The target is a DUF3572 domain-containing protein from Alphaproteobacteria.

Target sequence: MNQELADITALQAVAYLLSDEKRISWLLGETGLSSDELRLSPDNPDILAGILDFLLAHEEILIDFCACNELDPNLLQQIRPFFPGAYQEFHTP

Starting nanobody sequence: EVQLVESGGGLVQAGESLRLSCAASGSISEIVWMGWYRQPPGKQREGVAAILSDGSTSYAESVKGRFAISKANAKNTVYLQMNSLRPEDTAVYYCKVLSRRGLYWGQGTQVTVSS

Predicted structure:
């Protein structure tokens, strides 16, 4: 597991969501992300983190995304620490 | 593999117009997003305009009302119409494409606006 694989996987999630206007609308309504930022800079690390959090919070969409891209559903939880807002990943309890 | 070719840059006077083109070729399936970034002299790249596969568009505040992005789906080509150009629009303009397989960008085209 490394940053390069995490980046590739997160971009696949962005592409999945951006390919369907219903998915975009749901994401924006639930997360409060800026529509302009999402559409203008989809590769922004903060946008990528928010998209991963959205998928991780919604099992049905997460499973569909993973099936569409032939990914293990556990992968998204493993890559989440590589993006902003995951500071506690560096702390071992 | 995806190749992006930008064209249409040049030197113009303030108030004039230019139209940039970006043609995407190669193994291009499932393009979901196309956009333009620019890098002004001595500054970092900034997003300018973007268009999704459904035709919806977004613009940076500094270019709203002056720039218009459009696409020709049959050609996998995106255009940026730049009207009422200002010296601060001087930059290298880059096309970017997001597909299910990755993010791609071209070598850029220079736009220079003299006062």
């Amino acid at each position: 597991m490394n940053q390069e694989l995490a980046d590739i996987t997160a971009l696949q999630a962005v592409a999945y969501l951006l390919s369907d206007e219903k998915r975009i609308s749901w994401l924006l309504g639930e997360t409060g992300l800026s529509s302009d930022e999402l559409r203008l800079s989809p590769d922004n690390p903060d946008i990528l983190a928010g998209i991963l959090d959205f998928l991780l919070a919604h099992e049905e969409i997460l499973i569909d995304f993973c099936a569409c891209n032939e990914l293990d559903p556990n992968l998204l939880q493993q890559i989440r620490p590589f993006f902003p807002g995951a500071y506690q990943e560096f702390h071992t309890p | 593999e995806v190749q992006l070719v930008e064209s249409g840059g040049g030197l113009v006077q303030a108030g004039e117009s230019l139209r940039l083109s970006c043609a995407a070729s190669g193994s291009i399936s499932e393009i979901v997003w196309m956009g333009w970034y620019r890098q002004p002299p001595g500054k970092q790249r900034e997003g300018v305009a973007a268009i999704l596969s459904d035709g919806s568009t977004s613009y940076a505040e500094s270019v709203k009302g002056r720039f218009a992005i459009s696409k020709a789906n049959a050609k996998n080509t995106v255009y940026l119409q730049m009207n009422s150009l200002r010296p601060e629009d001087t930059a290298v303009y880059y096309c970017k494409v997001l597909s299910r397989r990755g993010l791609y960008w071209g070598q850029g085209t220079q736009v220079t606006v003299s006062s």

All structures and binding effects are computed, not measured, and may be mistaken.

## Leu52 and Leu98

After Leu52 to Ile and Leu98 to Gly, the binder is predicted to bind far more loosely than the starting design, which remains the baseline. No reliable complex emerges for this candidate. Leu52 in CDR2 only grazes the target, whereas Leu98 in CDR3 rests against target Leu11 and Val14. Removing that nonpolar cover is a plausible cause, though the substitutions are not tested separately.

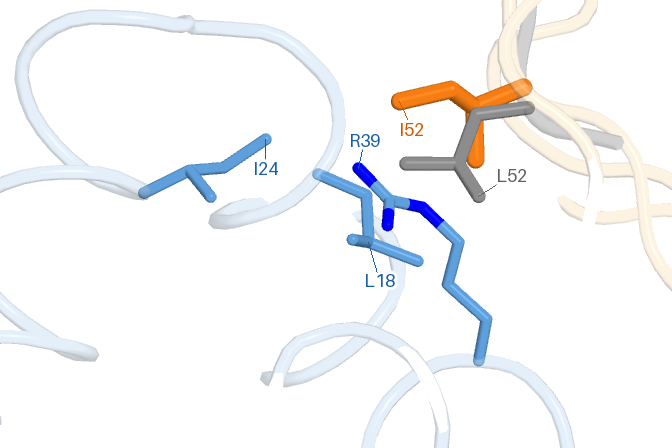
Leu52 to Ile, with the old side chain gray, the new one orange, and target Leu18, Ile24 and Arg39 blue. In every panel, a dashed line is a polar contact in that particular model; the text follows the consensus of the predictions, so the two can differ.

## Tyrosine at 33

The candidate with Trp33 to Tyr in CDR1 is predicted to lose affinity. Tryptophan lies against target Leu18 and Pro42 and hydrogen-bonds to the Arg39 backbone. Tyrosine keeps only the Pro42 contact, and binder Ala50 leaves target Leu40. Losing hold of Arg39 with nothing in return may account for the decline.

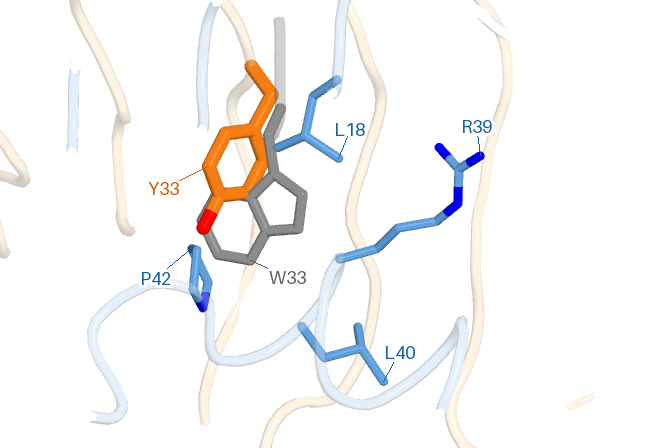
Trp33 to Tyr, beside target Leu18, Arg39, Leu40 and Pro42.

## Leucine at 33

Trp33 to Leu gives a better predicted binder, which becomes the baseline. Leucine gives up the tryptophan contacts and packs against target Arg39. Binder Ala50 shifts from target Leu40 to Arg39, Ser58 gains a hydrogen bond to target Asp36, and Tyr37 settles against target Asp43, although Lys96 loses its salt bridge there. The smaller side chain may let its neighbors seat more closely.

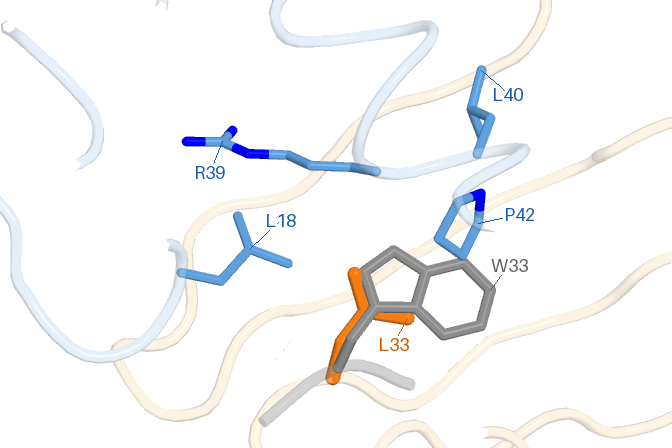
Trp33 to Leu, beside target Leu18, Arg39, Leu40 and Pro42.

## Arg100

After Arg100 to Trp in CDR3, modelled binding is looser than the baseline's. A hydrogen bond to target Ser19 gives way to packing on Ala15 and a backbone hydrogen bond to Gln12, while binder Leu98 gains contact with target Leu11. These gains do not compensate, suggesting that a flexible polar side chain suits this position better.

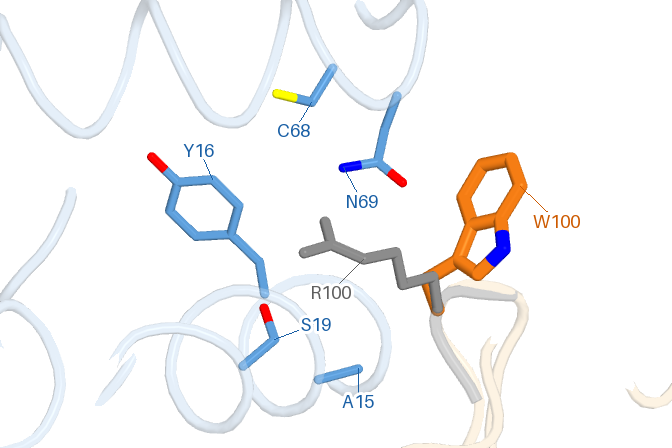
Arg100 to Trp, with target Ala15, Tyr16, Ser19, Cys68 and Asn69.

## Gly102

Gly102 to Val in CDR3 is predicted to lower affinity sharply. Neither residue touches the target consistently, though binder Leu103 loses contact with target Pro42. The contacts do not explain so large a penalty.

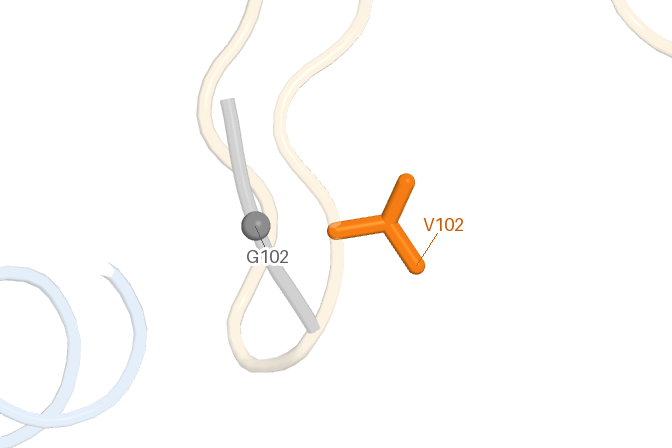
Gly102 to Val, with no target residue near enough to show.

## Leu103

Leu103 to Ile makes a poorer predicted binder than the baseline. This CDR3 leucine spans target Leu11, Pro42 and Asp43. Isoleucine reaches only Leu11, and binder Tyr37 also stops packing against target Asp43. Since the two side chains are isomers, the position of the branch probably matters.

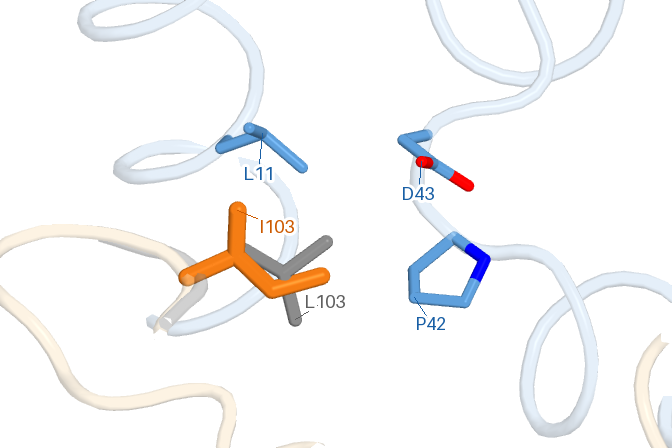
Leu103 to Ile, facing target Leu11, Pro42 and Asp43.

## Leu33 and Ser56

After Leu33 to Glu and Ser56 to Tyr, the binder is expected to bind more loosely. Glutamate still lies against target Arg39 but forms no salt bridge. In CDR2, tyrosine turns a glancing contact with that arginine into packing, while binder Leu103 loses target Pro42. An unpaired charge at a packed position may be costly, but either substitution could be responsible.

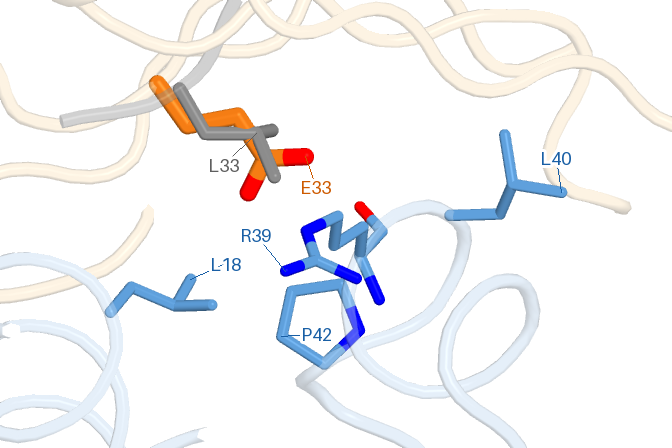
Leu33 to Glu, beside target Leu18, Arg39, Leu40 and Pro42.

## Arg100 and Gly102

Arg100 to Gln with Gly102 to Thr is predicted to preserve affinity, and the baseline stands. Glutamine retains the hydrogen bond to target Ser19, which evidently needs no positive charge. Threonine brushes target Ile8 and Leu11. Binder Leu98 trades target Val14 for Leu11, and Leu103 loses target Pro42, without clear net effect.

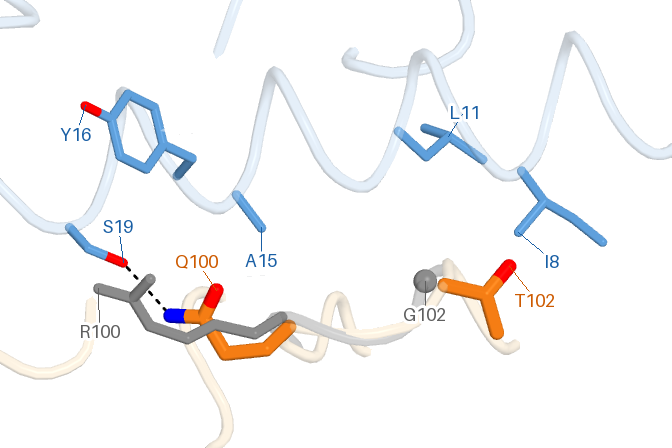
Arg100 to Gln and Gly102 to Thr, with target Ile8, Leu11, Ala15, Tyr16 and Ser19.

## Leu52

Leu52 to Phe yields a poorer modelled binder than the baseline. The ring keeps leucine's contact with target Arg39 and adds one with Leu18. The contacts alone do not explain the decline; the rigid ring may fit awkwardly.

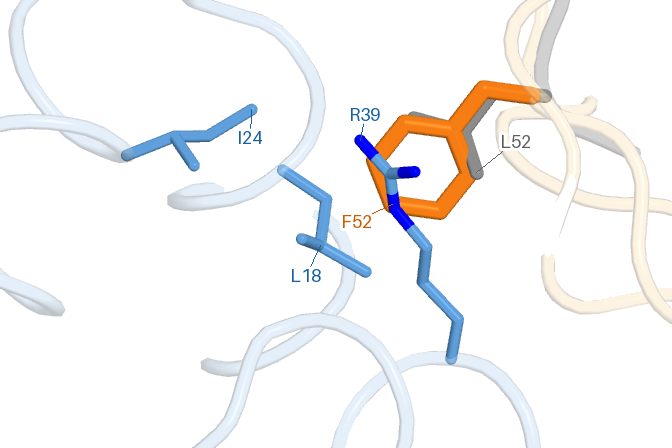
Leu52 to Phe, near target Leu18, Ile24 and Arg39.

## Ile28 and CDR2

After Ile28 to Val, Leu52 to Glu, Asp54 to Ser and Ser56 to Asp, the binder is predicted to bind more tightly. All four substitutions enter the baseline.

Glu52 preserves leucine's packing against target Arg39 and adds a salt bridge. Asp56 pairs with the same arginine, which serine only grazed, and binder Ser58 gains a hydrogen bond to it. Ser54 removes a negative charge from beside target Glu21, while position 28 in CDR1 has no lasting contact before or after. Elsewhere, binder Leu98 gains target Leu11, and Tyr37 and Leu103 lose packing on target Asp43 and Pro42, respectively. Better charge complementarity is the likely explanation, though no single substitution can be credited.

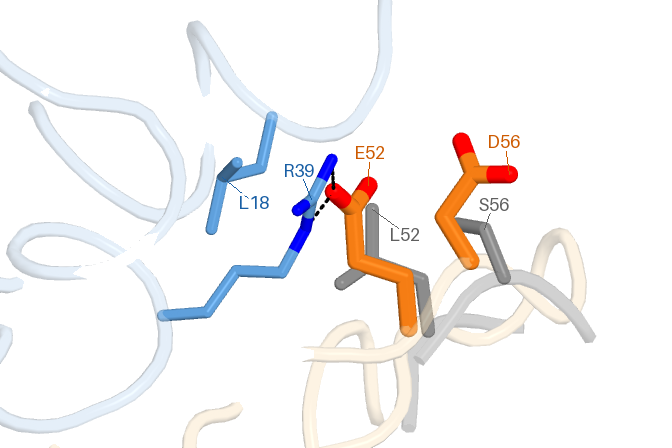
Leu52 to Glu and Ser56 to Asp, with target Leu18 and Arg39.

## Arginine at 99

Ser99 to Arg in CDR3 lowers the computed affinity relative to the new baseline. Both residues merely skim target Ala15. The added charge finds no partner, but the contacts reveal no definite cause.

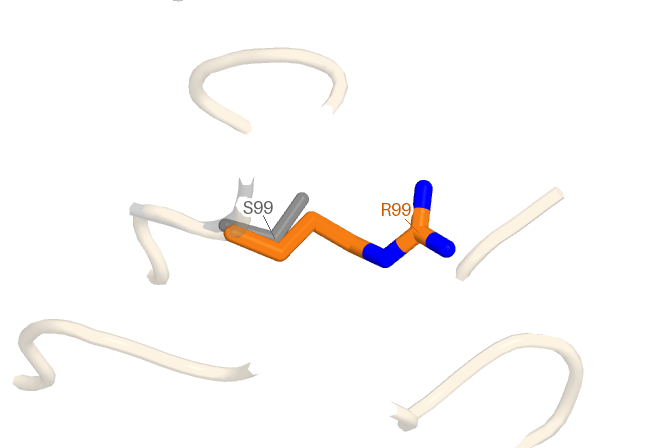
Ser99 to Arg, with no target residue near enough to show.

## Leu33, Ser58, Lys96 and Arg100

Together, Leu33 to Trp, Ser58 to Phe, Lys96 to Tyr and Arg100 to Leu make a far poorer predicted binder. In CDR2, Phe58 still touches target Arg39 but cannot make serine's hydrogen bonds to Asp36 and Arg39. Leu100 exchanges the bond to target Ser19 for contact with Ala15, and Tyr96 keeps lysine's bond to the target backbone at Arg39 but not at Leu40. Binder Asp56 also loses its salt bridge.

Trp33 regains its bond to the target backbone and binder Tyr37 packs more widely, but these gains apparently cannot offset the disrupted polar network. Each substitution's share is unresolved.

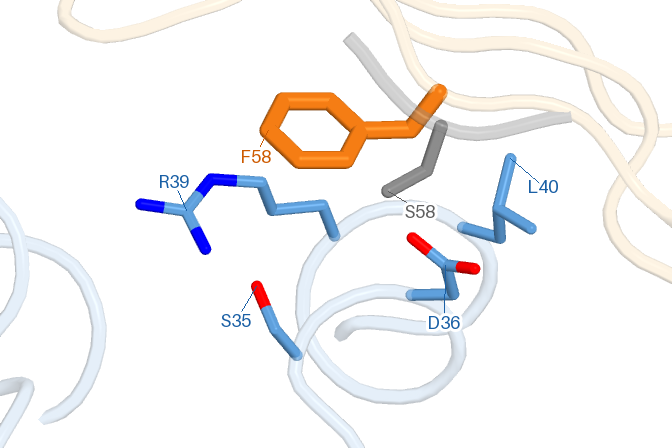
Ser58 to Phe, facing target Ser35, Asp36, Arg39 and Leu40.

## Lys96 and Gly102

After Lys96 to Val and Gly102 to Asn, predicted binding is tighter, and both CDR3 substitutions join the baseline. Valine gives up lysine's hydrogen bonds to the target backbone at Arg39 and Leu40, and Asn102 only brushes target Ile8. The gains lie elsewhere: binder Tyr37 packs against target Asp43, and the Arg101 backbone bonds to target Gln12, although Val32 loses target Leu18. The loop may sit better, or the binder may avoid the cost of partly burying a lysine; this candidate cannot distinguish the two.

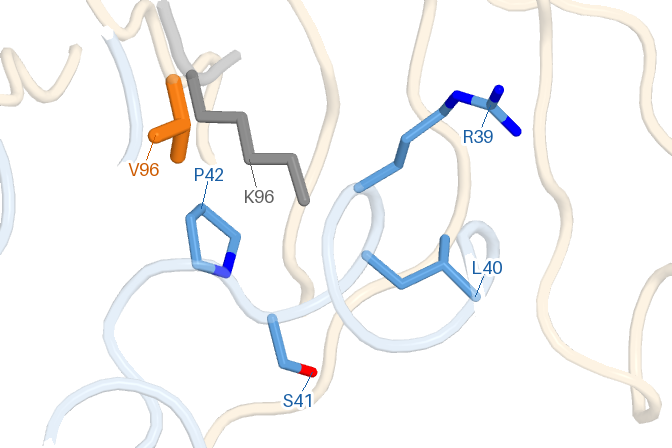
Lys96 to Val, near target Arg39, Leu40, Ser41 and Pro42.

## Asparagine at 99

Ser99 to Asn leaves the computed affinity about the same and is not carried forward. Like serine, asparagine scarcely meets target Ala15. Binder Arg100 loses its hydrogen bond to target Ser19, suggesting that this bond alone is not decisive.

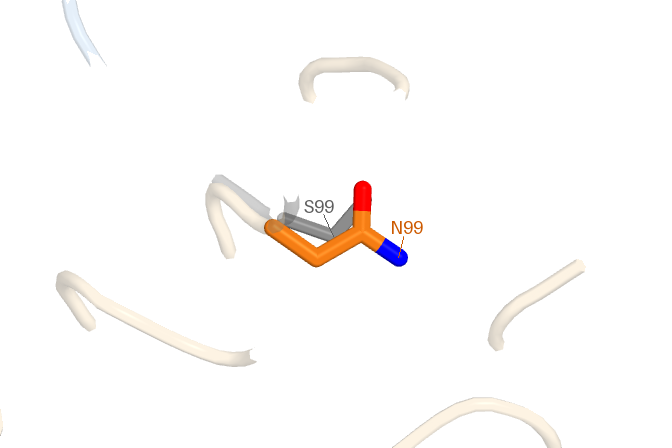
Ser99 to Asn, with no target residue near enough to show.

## Tyr59 and CDR3

Tyr59 to Trp, Arg100 to Asn, Arg101 to Asn and Asn102 to Trp give a far poorer predicted binder than the baseline. Position 59 in CDR2 grazes target Leu40 either way. Asn100 loses the bond to target Ser19, Asn101 replaces a backbone hydrogen bond to target Gln12 with packing, and Trp102 leans more fully on target Ile8. Trading the loop's polar contacts for packing may be the problem, but no substitution is isolated.

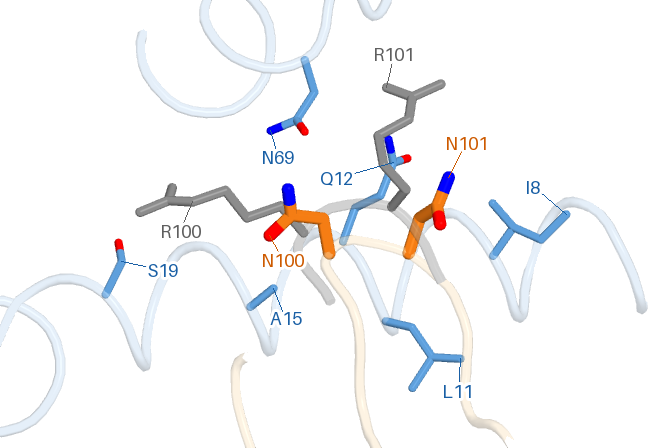
Arg100 to Asn and Arg101 to Asn, with target Ile8, Leu11, Gln12, Ala15, Ser19 and Asn69.

## Leu33 and Glu52

After Leu33 to Met and Glu52 to Lys, the binder is expected to bind more loosely. Methionine keeps leucine's contacts with target Leu18 and Arg39. Lysine pairs with target Glu21 and bonds to the Leu18 backbone, but replaces the salt bridge to Arg39 with a like charge. Binder Asp56 also ends up near target Glu21, while Leu98 and Arg100 lose target Val14 and Ser19, respectively. Charge repulsion is a likely cause, though methionine may contribute.

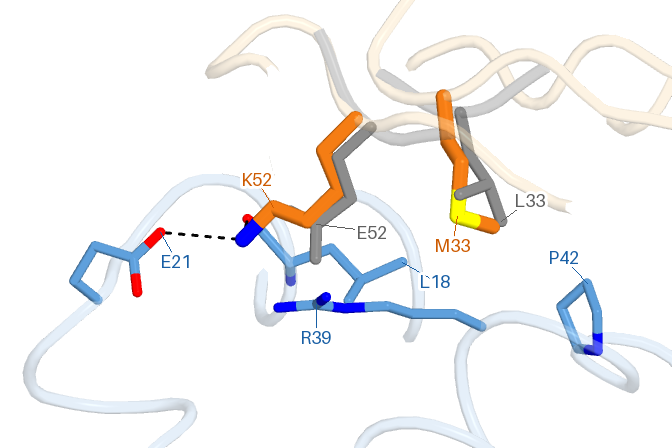
Glu52 to Lys and Leu33 to Met, with target Leu18, Glu21, Arg39 and Pro42.

## The resulting design

The best design carries Ile28 to Val, Trp33 to Leu, Leu52 to Glu, Asp54 to Ser, Ser56 to Asp, Lys96 to Val and Gly102 to Asn. It is predicted to bind far better than the starting nanobody, and its interface is modelled with confidence.

Final sequence: EVQLVESGGGLVQAGESLRLSCAASGSVSEIVLMGWYRQPPGKQREGVAAIESSGDTSYAESVKGRFAISKANAKNTVYLQMNSLRPEDTAVYYCVVLSRRNLYWGQGTQVTVSS

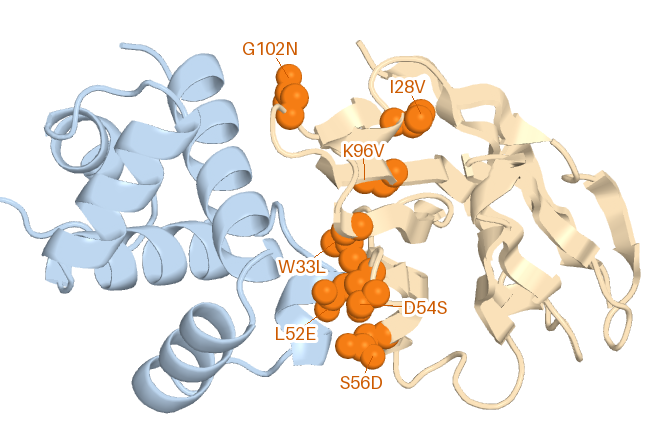
The final complex, with the target pale blue, the binder pale orange and the substituted side chains as orange spheres.

## What the predictions favor

The predictions favor a binder that surrounds target Arg39, with Leu33 and Ala50 for packing, acidic residues at 52 and 56 for salt bridges, and a small hydroxyl at 58 that also bonds to target Asp36. Framework Tyr37 holds the neighboring target residues Leu40, Pro42 and Asp43.

On the target helix bearing Leu11, Val14 and Ala15, they favor aliphatic cover from binder Val32, Leu98 and Leu103. At its edge, a long polar residue at 100 reaches target Ser19, and the backbone at 101 bonds to target Gln12. Val96 and Asn102 are favored as a pair.

The predictions disfavor aromatic rings at 33, 52 and 100, arginine at 99, valine at 102 and isoleucine at 103. Less certainly, because they come from combined substitutions, they also argue against glycine at 98, phenylalanine at 58, and like charges beside target Arg39 or Glu21.